# Editing a nanobody against a DjlA-type domain

A tyrosine sits on one helix of this site, offering a binder both an aromatic face and a hydroxyl group. It belongs to our target, a co-chaperone DjlA N-terminal domain-containing protein from Acidaminococcus.

Target sequence: MYLRRLSQPAKEVFIDIAKYLCNADGIVDKREEKLLAAYGEELQMTISLDAPQKSLEALATNLNAATDRIQKRIVVFELMGLALVDGTYADEEKAFFKLLGEKLDLRPTFTERCEASIREYMAVQKEIDEVIFG

Starting nanobody: QVQLQESGGGLVQAGGSLRLSCAASGSSFLIIEMGWYRQAPGKEREQVAGINSRGSTNYADSVKGRFTISRDNDTVYLQMNSLKPEDTAVYYCAARVYRASVFFFGPLYWGQGTQVTVSS

Folding the sequences together gives this model.
């Protein structure tokens, strides 16, 4: 699990960005609550649902301050996995990752490689299900 | 761990209807897709219908226009209309959950199944 390589401050900023990505209307719904609970268990963190939403600019600034190059890549990779997991990756989410990558000084090819790798992994898991269950 | 419980199966005459439901329960989880599979005696299990967390659906050709999948949070439904004897099978609920430790895509979780029998 790559998220374990994050420092505690970087994990906190990661969760703030995950909230931002999942919460288009500013209202925490059941899906977002379940997602955040799953992250709390995996990261051994208490996650507040009441924290105010930060702007993308503020989140990127905090992430830059809290992370090194490898941690930046881990955060973007994991967030992109989250965005791809339900089979929708809309133009708004693509624009989000383009802007985030620019603010973190990541190469445009990095986000493209992340998307391709995540899609391949999802396809392999679906194939394994087909092999086992027909 | 996620547990799935199907209900709504039974015996029905050809041309009739049934509504299956499946409720997911367990500790902290996010379900990214749910679906219905069926297995007739002596045959392999086949996907009948699926629905993702955004409401996008898919169907096997053999049930298109007759079956409708829907979802309300962690409960999935299968409305089965114009039932045929060929629809006789055990129907299984399936779900895929988000796994932060695998980070996106785990294996399917399965219910115990519910029998649907369509008499001619």
């Amino acid at each position: 699990m790559y998220l374990r390589r994050l420092s505690q401050p970087a994990k906190e900023v990661f969760i703030d960005i995950a909230k931002y990505l999942c919460n288009a209307d500013g209202i925490v719904d059941k899906r977002e609550e379940k997602l955040l609970a799953a992250y709390g268990e995996e990261l051994q963190m208490t996650i507040s649902l009441d924290a105010p939403q930060k702007s993308l600019e503020a989140l990127a600034t905090n992430l830059n301050a809290a992370t090194d190059r490898i941690q930046k890549r881990i955060v973007v990779f994991e967030l992109m996995g989250l965005a791809l997991v339900d089979g929708t990756y809309a133009d708004e989410e693509k624009a989000f990752f383009k802007l985030l990558g620019e603010k973190l000084d990541l190469r445009p090819t990095f986000t493209e490689r992340c998307e391709a790798s995540i899609r391949e992994y999802m396809a392999v898991q679906k194939e394994i299900d087909e092999v086992i269950f027909g | 761990q996620v547990q799935l419980q199907e209900s709504g199966g039974g015996l029905v005459q050809a041309g009739g209807s049934l509504r299956l439901s499946c409720a997911a329960s367990g500790s902290s989880f996010l379900i990214i897709e749910m679906g219905w599979y069926r297995q007739a005696p002596g045959k392999e299990r086949e996907q009948v219908a699926g629905i993702n967390s955004r409401g996008s659906t898919n169907y096997a050709d053999s049930v298109k226009g007759r079956f409708t999948i829907s979802r309300d949070n962690d409960t999935v439904y299968l409305q089965m209309n114009s039932l045929k004897p060929e629809d006789t099978a055990v129907y299984y609920c399936a779900a895929r959950v988000y796994r932060a430790s695998v980070f996106f895509f785990g294996p399917l979780y399965w219910g115990q199944g519910t029998q649907v029998t369509v008499s001619s």

All structures and binding effects here are computed estimates that only experiments could confirm. Numbering runs sequentially along each chain, rather than by an antibody scheme. Each variant was built on and compared with the best design so far, called the template. Edited residues always belong to the nanobody.

1. Ala100Leu and Pro107Leu changed CDR3, where the alanine lay against target Tyr39 and Glu42 and the proline grazed Gln125 and Asp129. The variant seemed, in the prediction, to bind less strongly than the template. No reliable pose emerged, so either added bulk or the loss of proline's rigidity could have been responsible.

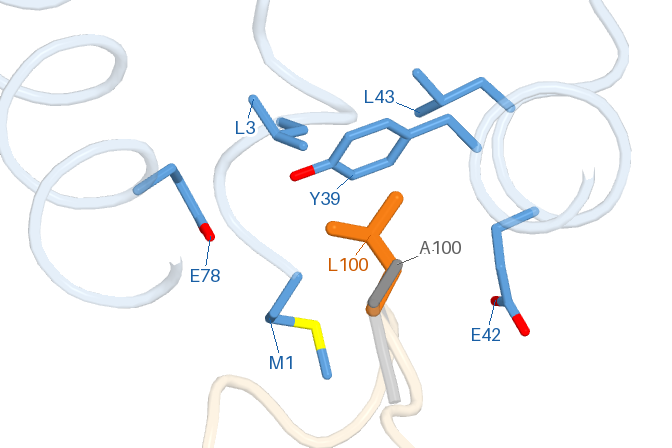
Ala100Leu near target Tyr39 and Glu42, with the old side chain gray, the new one orange and target residues blue. Throughout, dashed lines are the polar contacts of just the one model drawn; the text follows the consensus of the predictions, so the two can differ.

2. Tyr98Phe and Phe105Met also altered CDR3. Tyr98 contacted target Leu35, Tyr39, Leu82 and Val85, hydrogen-bonding to Tyr39, while Phe105 covered Val85, Met122, Gln125 and Lys126. With these edits, the template was predicted to be roughly matched, and it stayed. Phe98 lost the hydrogen bond but kept much of the packing, and Met105 traded target Val85 for Tyr121. The bond may have been dispensable, or its loss offset.

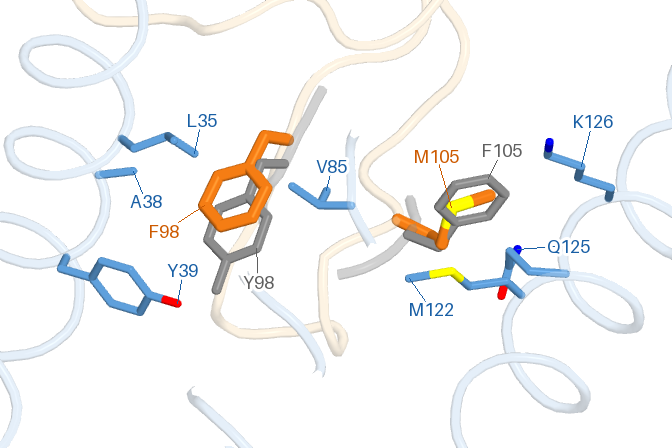
Tyr98Phe and Phe105Met among target Leu35, Tyr39, Val85 and Met122.

3. Ala100Leu, beside target Tyr39 and Glu42, was next paired with Leu108Tyr, whose leucine rested on target Asp129. The variant bound worse in the model. Leu100 additionally reached target Met1 and Leu3, but Tyr108 found no stable partner. Losing the Asp129 contact or crowding position 100 could explain the drop.

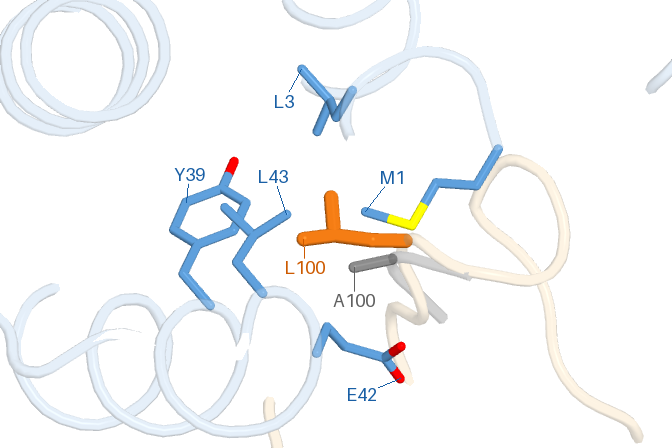
Ala100Leu with target Met1, Leu3, Tyr39 and Glu42.

4. Phe29Leu replaced a CDR1 residue that brushed target Lys34, and Ser53Gly removed a CDR2 hydroxyl bonded to target Asp86. Predicted binding was essentially untouched, and the template stayed. Leu29 remained peripheral. Gly53 lost the bond, but a new backbone hydrogen bond from nanobody Ile31 to target Arg31 may have compensated.

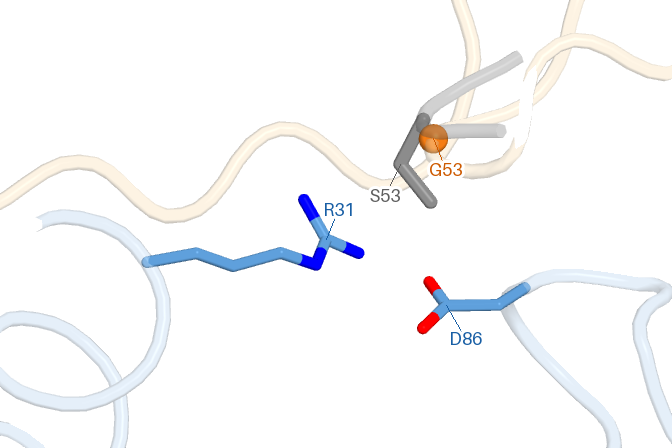
Ser53Gly beside target Arg31 and Asp86.

5. Ser28Ile changed a CDR1 serine that touched target Ala37 and hydrogen-bonded to Glu41. Phe105Ile accompanied it, replacing the ring on target Val85, Met122, Gln125 and Lys126. This variant appeared to bind more strongly in the model and became the template. Ile28 retained only Ala37, and Ile105 only Met122 and Gln125. A nonpolar side chain may suit Ala37, but these reduced contacts did not explain the gain.

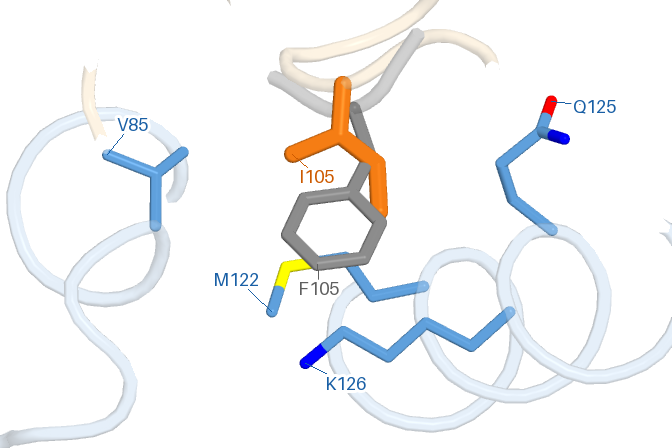
Phe105Ile with target Val85, Met122, Gln125 and Lys126.

6. Leu30Ile altered a CDR1 residue lying on target Lys34 and Leu35, while Val102Leu lengthened a CDR3 residue whose backbone bonded to target Tyr121. The template was outperformed in the prediction, so both edits were kept. Each position held its contacts, while Ile28 reached target Ala38 and nanobody Arg99 formed a salt bridge with target Glu41. The loops may have settled more favorably, though neither edit was isolated.

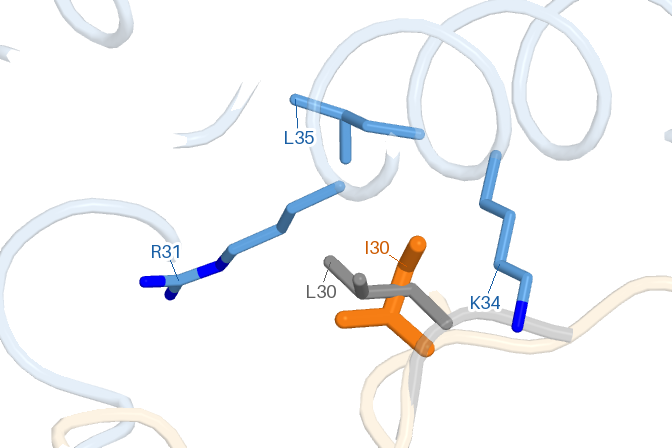
Leu30Ile beside target Arg31, Lys34 and Leu35.

7. Phe29Leu, still at the fringe of target Lys34, came with Leu102Pro, at the backbone bond to target Tyr121. The variant was computed to bind worse. Pro102 touched Tyr121 without that bond, and nanobody Arg99 lost its salt bridge. Proline restricts the backbone and lacks an amide hydrogen, making it the likelier cause, especially as Phe29Leu had been tolerated in variant 4.

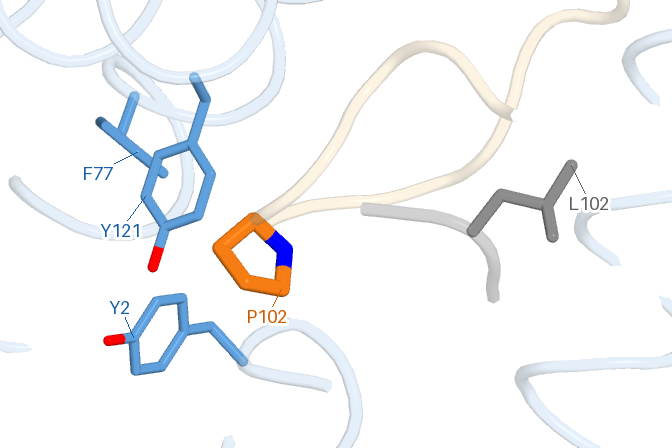
Leu102Pro near target Tyr2, Phe77 and Tyr121, with the old binder laid onto the new pose.

8. Ile28Glu put an acid where isoleucine had covered target Ala37 and Ala38, and Gly106Val enlarged a CDR3 glycine skimming target Gln125 and Asp129. Predicted binding was severely compromised, and the model could not place the nanobody reliably. Repulsion from target Glu41 or a valine straining the loop were both plausible causes.

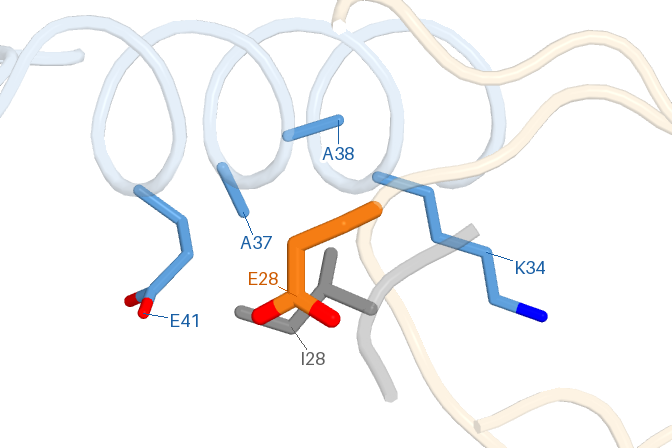
Ile28Glu near target Lys34, Ala37, Ala38 and Glu41.

9. Ile28Arg, alone, put a positive charge over the same target alanines. This variant seemed to bind less strongly in the prediction. Arg28 only grazed the helix, and nanobody Arg99 lost its salt bridge to target Glu41. A long, charged side chain was probably a poor cover for these small methyl groups.

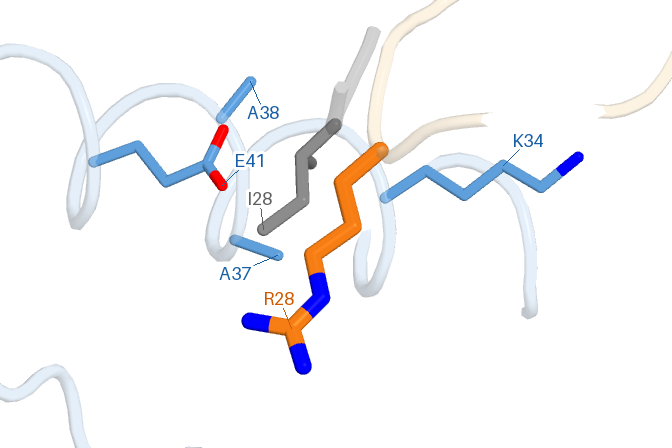
Ile28Arg with target Lys34, Ala37, Ala38 and Glu41.

10. Tyr98Gly removed the ring set among target Leu35, Tyr39, Leu82 and Val85. Phe103Lys replaced another, which lay against target Met1, Tyr2, Phe77 and Tyr121. The template remained by far the better predicted binder, and the variant had no dependable pose. Emptying one hydrophobic patch while putting charge into another probably cost too much.

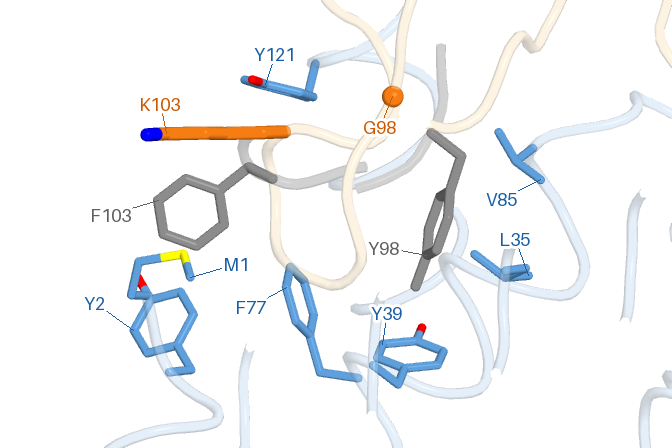
Tyr98Gly and Phe103Lys with target Tyr2, Leu35, Tyr39, Phe77 and Tyr121.

11. Ala100Gly trimmed a residue that touched target Met1 and bonded through its backbone to Glu42. Ile105Phe restored the original ring where isoleucine met target Met122, Gln125 and Lys126. The variant bound better in the model and became the template. Gly100 made only light contact, while Phe105 added target Val85 and Tyr121. Broader packing or a freer backbone may have helped. Position 105 had now changed in both directions within improving pairs, so the ring could not take sole credit.

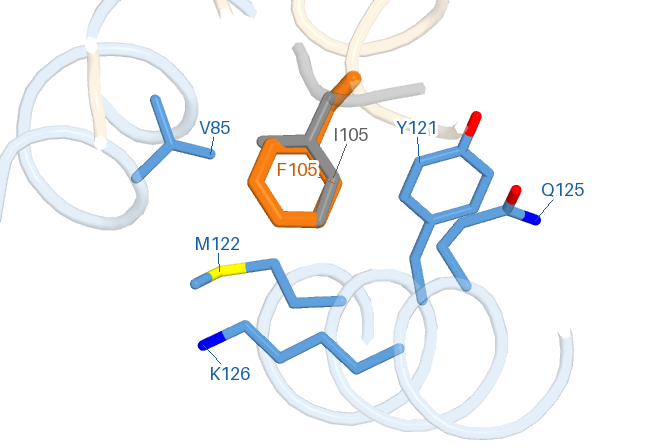
Ile105Phe among target Val85, Tyr121, Met122, Gln125 and Lys126.

12. Ile28Arg was tried on this template, where the isoleucine only brushed target Lys34, Ala37, Ala38 and Glu41. Predicted binding fell sharply. Arg28 did form a salt bridge with Glu41, but nanobody Gly26 and Ser53 lost hydrogen bonds as other polar contacts rearranged. Exposed salt bridges often repay little of the cost of shedding water, although the contacts did not explain so large a loss.

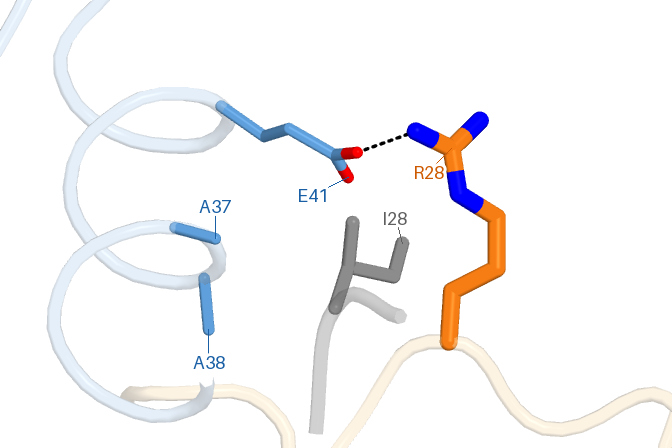
Ile28Arg beside target Ala37, Ala38 and Glu41.

13. Ser27Gln lengthened a CDR1 residue at the edge of target Lys34 and Ala37, and Ser101Lys replaced a CDR3 serine hydrogen-bonded to target Glu78. The variant appeared to bind far less strongly in the model, with no trustworthy pose. Despite its complementary charge, lysine may not have fitted where serine did, though the glutamine could also have contributed.

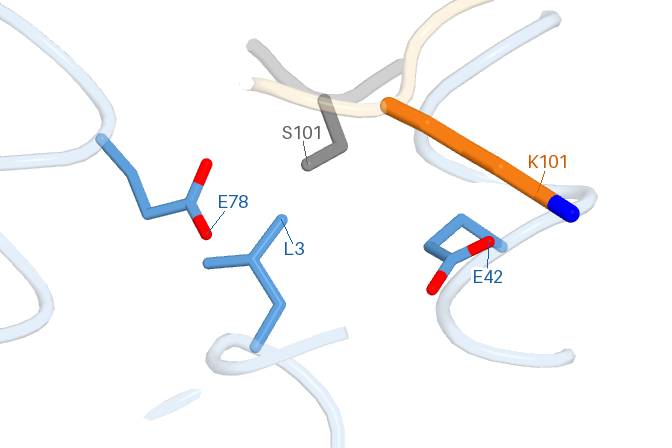
Ser101Lys near target Leu3, Glu42 and Glu78.

14. Phe104Trp enlarged a CDR3 ring that by now rested on target Met1 and Glu42. The template was predicted to remain much the stronger binder. Trp104 hydrogen-bonded to Glu42 but lost the packing against both residues, suggesting that the larger ring could not sit in the same place.

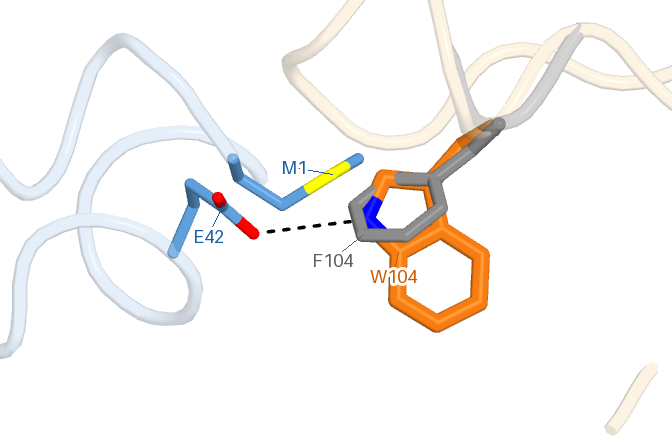
Phe104Trp with target Met1 and Glu42.

15. Leu102Phe changed a leucine now nestled against target Phe77, Gly81, Ile118 and Tyr121, its backbone bonded to Glu78. The variant was computed to bind better and became the template. Phe102 kept all of this and also reached target Val85 and Met122. Having no side chain, Gly81 probably left a hollow that the ring filled more completely.

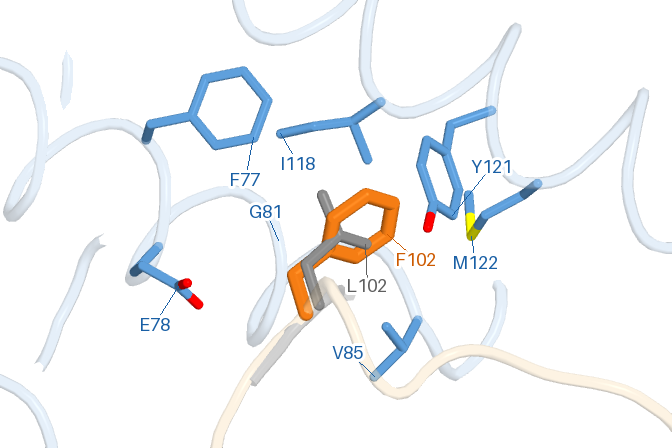
Leu102Phe among target Phe77, Gly81, Val85, Ile118, Tyr121 and Met122.

16. Phe103Trp enlarged the neighboring ring, which contacted target Met1, Tyr2, Phe77, Glu78 and Tyr121. Modelled binding was compromised. Trp103 kept most of that packing and gained a hydrogen bond to Glu78, so the contacts offered no clear explanation. The indole may simply have fitted less comfortably.

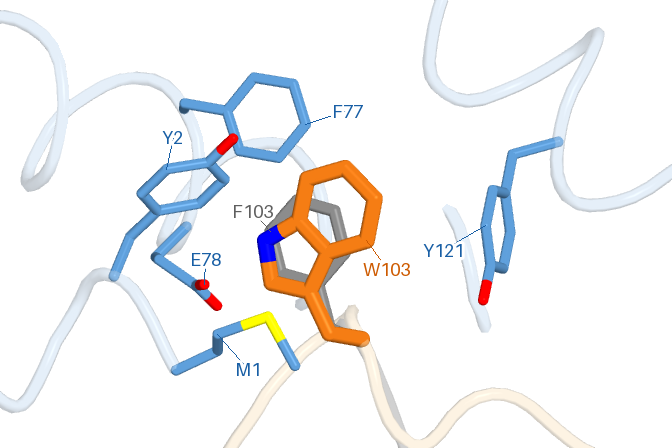
Phe103Trp with target Met1, Tyr2, Phe77, Glu78 and Tyr121.

17. Phe103Leu shrank that same side chain, and Phe105Leu replaced the ring then lying on target Met122 and Gln125. The prediction suggested weaker binding than the template's. Leu103 lost target Phe77 and Glu78, Leu105 packed only against Val85, and nanobody Phe102 slipped off Met122. Together, the leucines probably covered this surface less well.

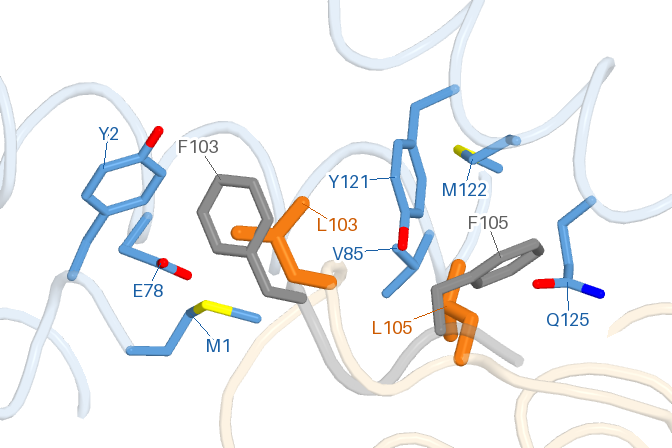
Phe103Leu and Phe105Leu with target Tyr2, Val85, Tyr121, Met122 and Gln125.

Variant 15 was the best overall, with a confidently modelled interface and far better predicted binding than the start. Its net edits were Ser28Ile, Leu30Ile, Ala100Gly and Val102Phe.

Final nanobody: QVQLQESGGGLVQAGGSLRLSCAASGSIFIIIEMGWYRQAPGKEREQVAGINSRGSTNYADSVKGRFTISRDNDTVYLQMNSLKPEDTAVYYCAARVYRGSFFFFGPLYWGQGTQVTVSS

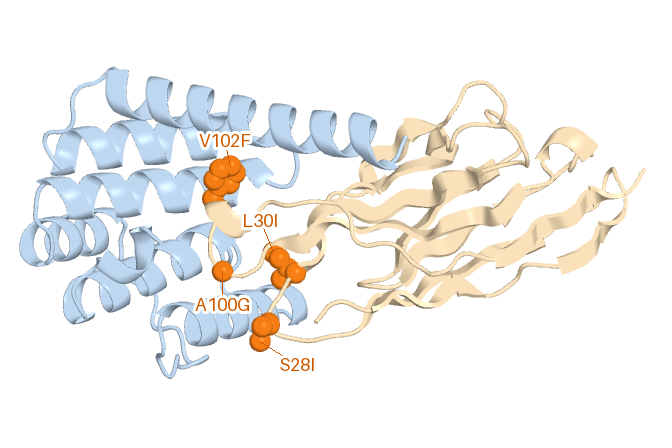
The final complex, with the target pale blue, the nanobody pale orange and side chains that differ from the start as orange spheres.

For this target, the predictions favored an aromatic CDR3: phenylalanine at 102 over target Gly81, at 103 against Tyr2, Phe77 and Tyr121, and at 104 on Met1, with tyrosine or possibly phenylalanine at 98 against Leu35 and Tyr39. Position 105 accepted several hydrophobic residues. The best design also had small residues at 100 and 101, isoleucines at 28 and 30, and salt bridges from nanobody Arg54, Asp74 and Arg96 to target Asp86, Lys34 and Asp129, respectively.

The predictions argued against arginine at 28 and tryptophan at 103 or 104, even when these made new polar bonds. Less certainly, since they came in pairs, they disfavored glutamate at 28, glycine at 98, leucine at 100 or 103, proline at 102 and lysine at 101 or 103.